The target was a protein from the Micromonosporaceae annotated as Lsr2, possibly a single domain of it. Its binding site comprised a hydrophobic stretch of the N-terminal helix, a proline-rich loop, and a helical surface of mixed aromatic, aliphatic and charged residues.

The target sequence was: MDSIDDILGDIPLPPYVTAEDVTFAIKAILVHAAEQWPDGPRCRNDRAPHPCRLHRWGRRILDQRGLTERQIHAMIAEQEAPRP

The starting binder was a nanobody (VHH): QVQLVESGGGLVQAGGSLRLSCAASGRTFRIIIAGWFRRAPGKEREFVATINVYDGKTFYTDSVKGRFTISRDHAKNTVSLQMNSLRPEDTAVYYCAAEAIVMSADSVSTIVYWGQGTRVTVSA

The predicted pose of the binder on its target:
């Protein structure tokens, strides 16, 4: 019971999601993506069971903005595009 | 960088009241949760209360429910803790805390900022 995250729970959502919030949310999803481990998926950034607190926050922000899974995948692909 | 400064601590008799305040200064981050923790002599720091910055929902540890009220002043960027019906076991150093989402070049994380603490002593 040492983690502040355990005490604070899920990160709250703003009443209005801005374009900046969407940018942060996409980056959070990418940085805190799943990585496969023998005991199941874990966040590649913090090793917590996936989805971690920040990944969940990112998804919820995008849902509140009304983005579809297809739109989210397209935005993720744009951010992960290989450098020329 | 954000600095948190607590005020309002002091000596009070059991049954009395105190109001703590916490002011944030410096460049604002996206603060999402603010709260109070306390550390009694010889004990580990424990959670007291939090407030959601966006909707104002509050959470309290069981031992303070009904006696303590956390609140936020949007205009002054401050968080307060009204402590009523104080007991000797409420004696502690009280710390303001704020959690923010921070973004750097290739990272998104949370950070908790802590104040220096304000001493509250409740005499029998």

Residues were numbered sequentially along each chain, without an antibody scheme. All structures and outcomes were computed predictions, and none was tested experimentally. Each variant was built on and compared with the best design so far, termed the baseline.

According to the prediction, the CDR3 variant M103V bound better than the starting design. Methionine had rested against target F24, whereas valine met both F24 and K27. The compact, branched side chain probably fitted this helical surface more closely, and the variant became the baseline.

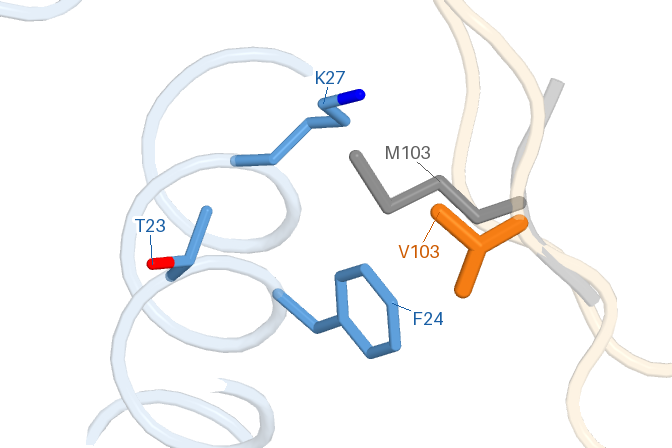
M103V beside target T23, F24 and K27, with the old side chain in gray, the new one in orange and target residues in blue. Throughout, dashed lines are the polar contacts of just the one model drawn; the discussion ignores those that don't recur across predictions.

When N52I was made in CDR2, predicted binding stayed put. Both side chains lay against target P12, so greater hydrophobicity apparently offered little there. Although binder F29 gained contact with target E20, and binder E99 with target I4, the mutation was not kept.

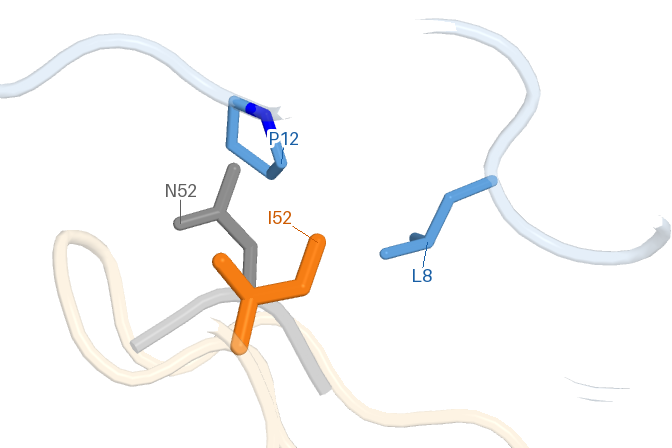
N52I with target L8 and P12.

T110D, in CDR3, weakened modelled binding and was set aside. Threonine had only grazed target D5, I11, R53 and L54. Aspartate contacted L54 and formed a salt bridge with R53, but also lay near the negatively charged D5, which may have offset the attraction.

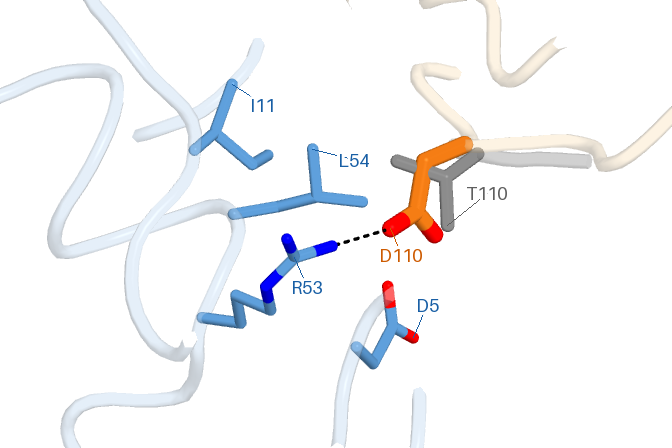
T110D among target D5, I11, R53 and L54.

With T110I, computed binding also weakened, and threonine was retained. Isoleucine turned glancing contacts with target I11, R53 and L54 into closer packing, and binder V108 reached L54 as well. These added contacts did not account for the loss.

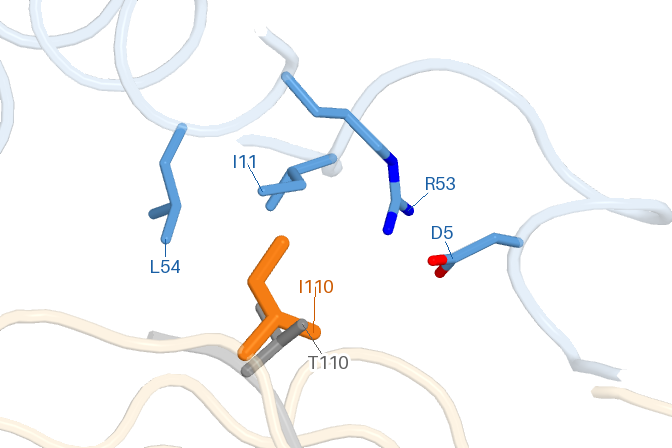
T110I among target D5, I11, R53 and L54.

After Y54F in CDR2 and I101W in CDR3, the binder was predicted to hold the target far more loosely than the baseline did. Y54 had lain along the target loop from P12 to P15, and I101 against target I11 and W57. The variant could not be placed reliably on the target and was discarded. Tryptophan may have been too bulky, but its effect could not be separated from the loss of the tyrosine hydroxyl.

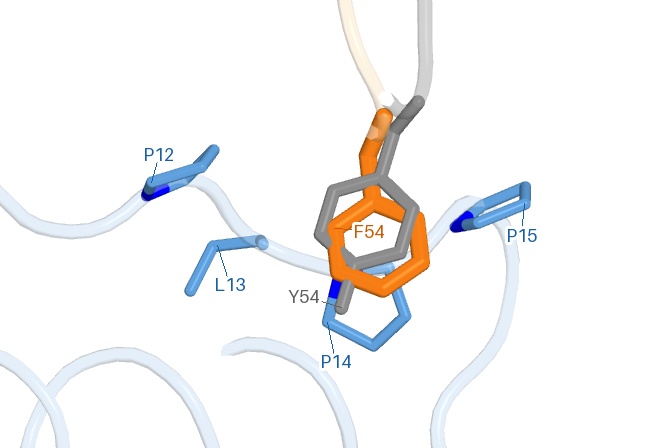
Y54F with target P12, L13, P14 and P15.

Y54D appeared to leave predicted affinity lower and was not adopted. Where tyrosine had spanned target P12, L13, P14 and P15, aspartate met only P14. CDR1 contacts also changed: F29 gained target E20 and W57, R30 lost target E20 and F24, and I32 lost target P12. Prolines pack well against aromatic rings, and a short, charged side chain was probably a poor substitute.

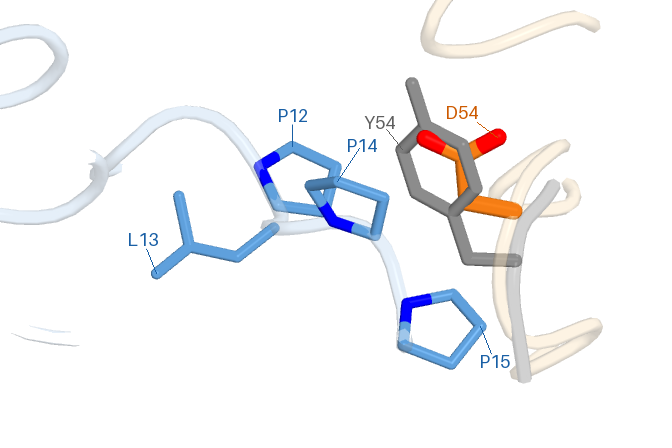
Y54D beside the target loop from P12 to P15.

The CDR3 variant S109W was predicted to bind no differently from the baseline, which therefore stood. Tryptophan, like serine, merely brushed target L54, suggesting a peripheral position where extra bulk found little to engage.

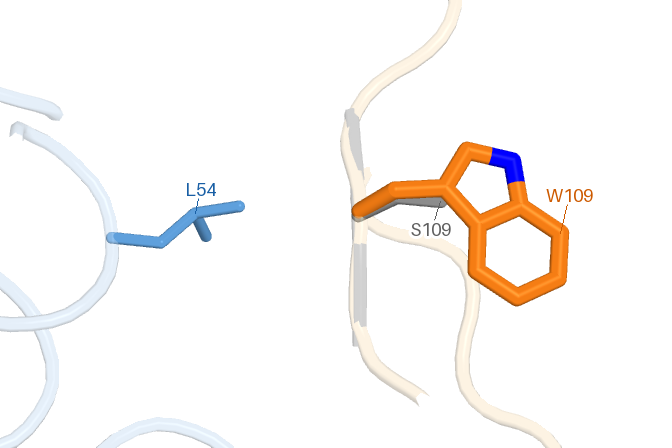
S109W near target L54.

When F29Y was introduced in CDR1, modelled binding went up. Phenylalanine had scarcely reached target E20, whereas tyrosine settled against E20, D21, F24 and W57 and formed a hydrogen bond with D21. Binder R30 exchanged its contacts with target E20 and F24 for P14, and framework F37 gained target I7. Tyrosine plausibly suited this patch by offering a ring to the aromatic residues and a hydroxyl to the carboxylate. The mutation was carried forward.

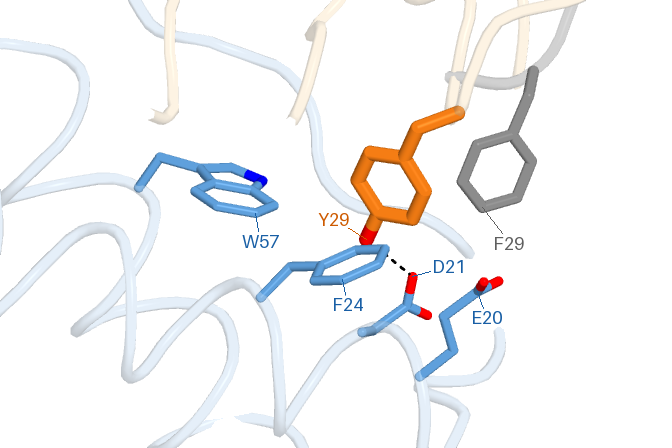
F29Y with target E20, D21, F24 and W57, the old binder overlaid on the new pose.

Together, the CDR1 mutations R30Y and I33L greatly weakened predicted binding, and neither was kept. Arginine had contacted target P14 and formed a salt bridge with D21. The new tyrosine hydrogen-bonded to D21 and lay against target F24 and W57, while binder Y29 lost W57. At position 33, leucine kept target L8 but traded P12 for I4, and contact with target I7 passed from binder F37 to F59. The lost charge pair and competition between adjacent tyrosines were possible causes, although neither mutation was tested alone.

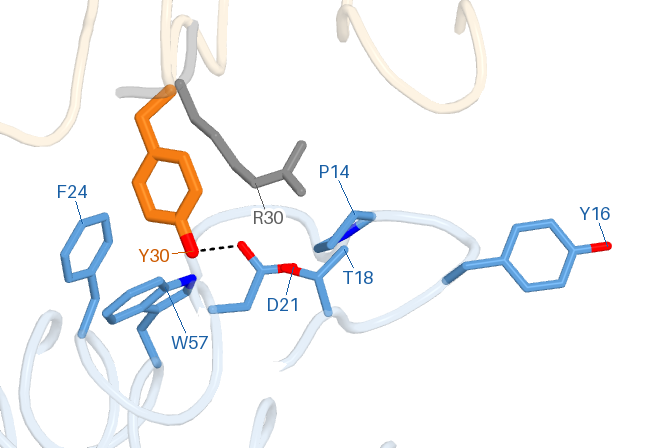
R30Y with target P14, Y16, T18, D21, F24 and W57.

With I33G, computed binding improved, and this variant became the baseline. Isoleucine had touched target L8 and P12, whereas glycine made no persistent contact, and binder I32 and N52 also lost their packing against P12. The contacts thus did not explain the gain; glycine may have relieved crowding or allowed a more favorable CDR1 conformation.

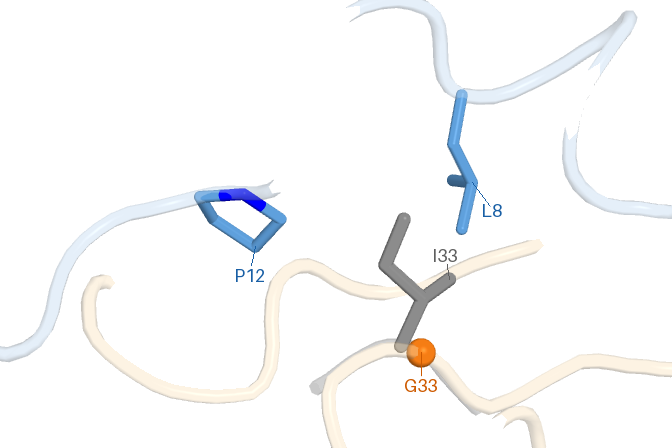
I33G with target L8 and P12.

After Y29D, the modelled binder held on far more loosely than the baseline, and tyrosine was retained. Aspartate preserved neither the packing against target E20, D21, F24 and W57 nor the hydrogen bond, and binder R30 shifted from target P14 to F24. Besides lacking a ring, aspartate was probably repelled by the acidic residues of this patch.

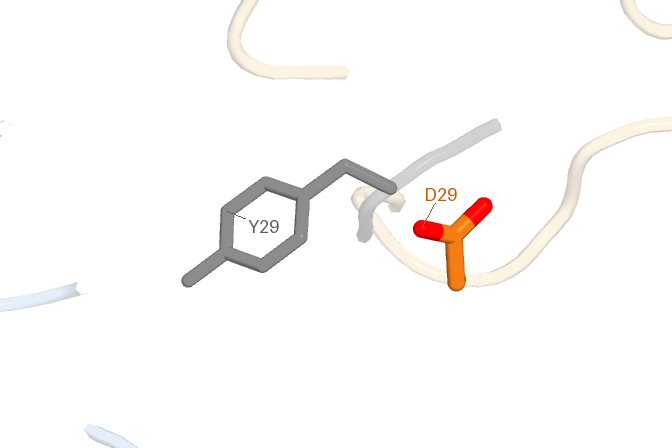
Y29D, with the old binder overlaid on the new pose and no target residue near enough to be drawn.

The combination of Y29K and N52F seemed to leave predicted affinity much lower and was rejected. Lysine gave up the tyrosine's interactions and only skimmed target E20. Phenylalanine lay against target L8 and P12, where asparagine had hardly touched P12. Meanwhile, binder Y54 lost P12, and binder R30 moved to target F24, losing P14 and its salt bridge with D21. A complementary charge seemed not to replace the ring at position 29, but either mutation could have caused the decline.

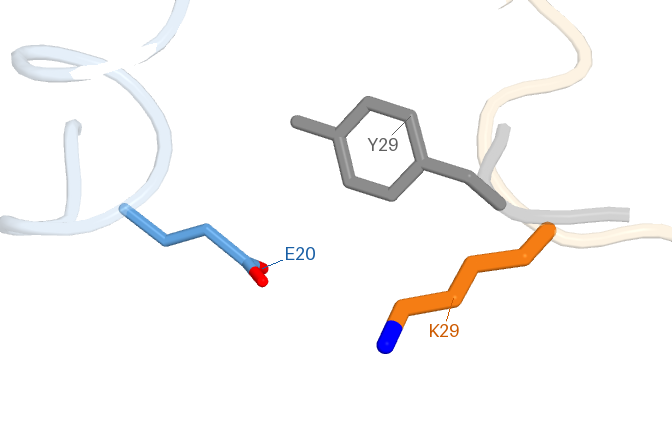
Y29K near target E20, the old binder overlaid on the new pose.

According to the prediction, the CDR3 variant A105P bound about as well as the baseline, and it was not taken further. Both residues hydrogen-bonded to target K27 through the backbone, which may explain why the side chain mattered little.

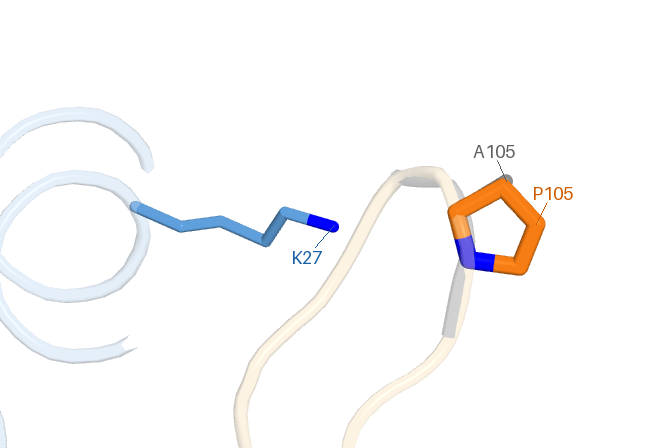
A105P with target K27.

When T110D was made in the baseline that now included F29Y and I33G, predicted binding held steady. Aspartate kept threonine's contact with target L54 and again paired with R53 while lying near D5. Attraction and repulsion may have roughly cancelled, although the contacts did not reveal why the outcome differed from the earlier loss. Threonine stayed.

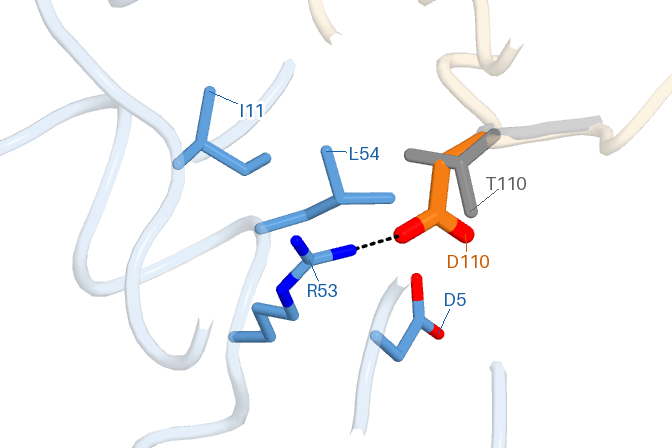
T110D with target D5, I11, R53 and L54.

T50V in CDR2 and S104T in CDR3 jointly strengthened modelled binding, and both entered the baseline. T50 had contacted only target L8, whereas valine engaged I4, I7 and L8. Position 104 kept its backbone hydrogen bond to target K27, and binder I32 and N52 regained target P12. Replacing a hydroxyl with a methyl group at position 50 plausibly suited the hydrophobic face of the helix, but the gain could be assigned only to the pair.

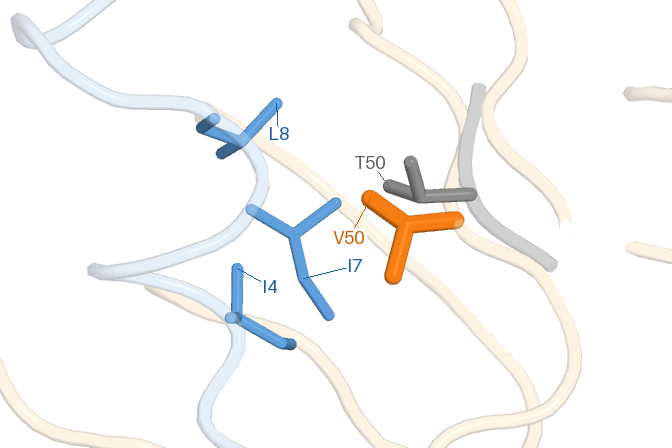
T50V against target I4, I7 and L8.

With Y29W, predicted binding weakened, and the baseline stood. Tryptophan still covered target E20, D21, F24 and W57, but its hydrogen bond went to E20 instead of D21, and binder R30 lost target P14. The size of the ring and the placement of its donor therefore appeared to matter beyond aromatic character alone.

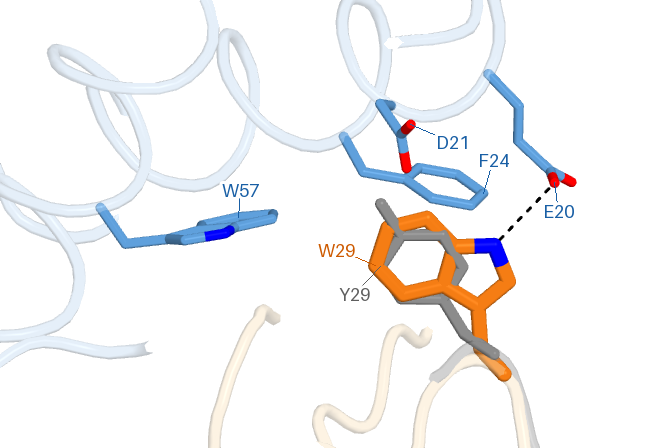
Y29W with target E20, D21, F24 and W57.

After T110I was made in this baseline, the binder was again expected to hold the target more loosely, and the mutation was dropped. Isoleucine added target I11 and R53 to threonine's contact with L54, while binder F59 reached target L8 and binder V108 reached L54. The contacts again left the loss unexplained, though a small polar residue may have been better tolerated beside target D5 and R53.

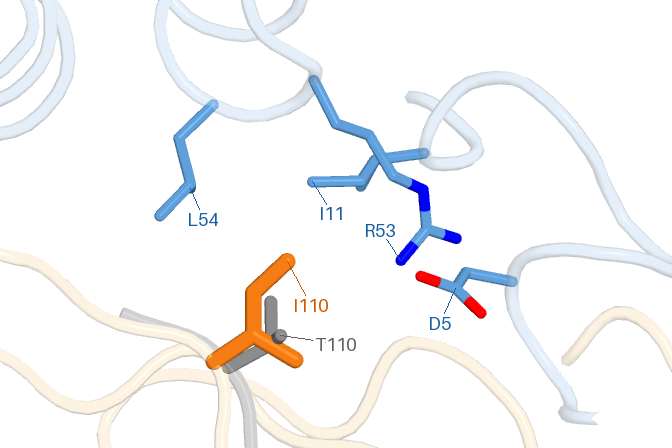
T110I with target D5, I11, R53 and L54.

V103E appeared to leave computed affinity far lower and was discarded. Glutamate kept valine's contact with target F24 and added packing and a salt bridge with K27. However, binder Y29 lost its hold on target E20 and D21, including the hydrogen bond, as binder R30 took up E20 and F24. The new charge pair probably could not compensate for a carboxylate against a hydrophobic ring and the disturbance of CDR1.

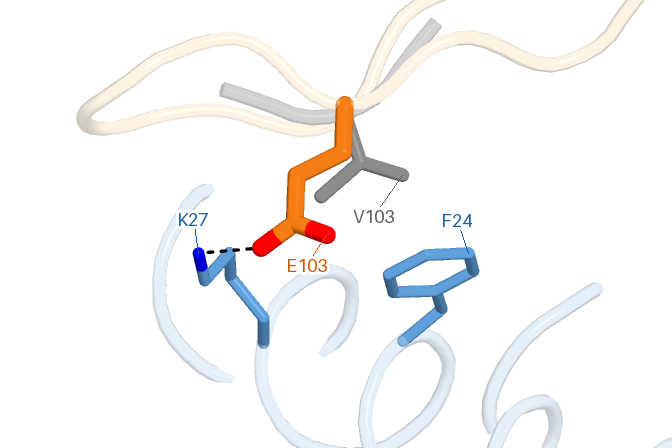
V103E beside target F24 and K27.

The CDR1 variant I32M was predicted to bind much as the baseline did, and isoleucine was kept. Both side chains rested on target I11 and P12, suggesting that either hydrophobic shape was adequate.

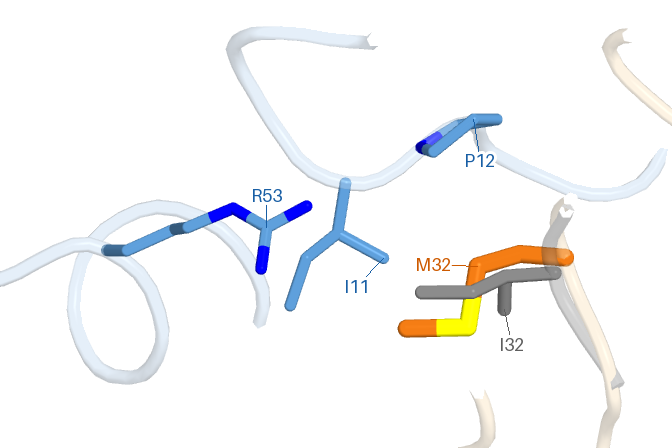
I32M with target I11, P12 and R53.

The best design overall carried F29Y, I33G, T50V, M103V and S104T. It was predicted to bind far better than the starting nanobody, and its interface was modelled with confidence.

Its sequence was: QVQLVESGGGLVQAGGSLRLSCAASGRTYRIIGAGWFRRAPGKEREFVAVINVYDGKTFYTDSVKGRFTISRDHAKNTVSLQMNSLRPEDTAVYYCAAEAIVVTADSVSTIVYWGQGTRVTVSA

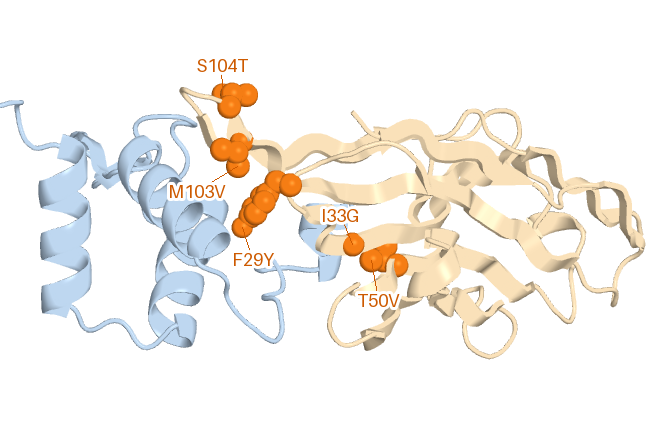
The final complex, with the target in pale blue, the binder in pale orange and side chains that differ from the start as orange spheres.

Taken together, the predictions favored a binder with tyrosine at position 29, covering target F24 and W57 and hydrogen-bonding to D21, next to an arginine at position 30 that also paired with D21. They favored tyrosine at position 54 along the proline-rich loop, a compact hydrophobic residue at 103 against target F24, and glycine over isoleucine at 33. In the preferred design, binder F37, F47, V50, F59 and V112 formed a nonpolar surface for target I4, I7 and L8. CDR3 supplied I101 against target W57, a salt bridge from E99 to target R53, and backbone hydrogen bonds to target K27 and H32.

Binder positions 32, 52, 105 and 109 tolerated the single mutations tried, without benefit, and neither replacement at 110 bettered threonine. The predictions argued against acidic residues at 29, 54 and 103, tryptophan at 29 and isoleucine at 110. Side chains matched in size and polarity to their patch of the target were favored over those that merely added contacts or a salt bridge.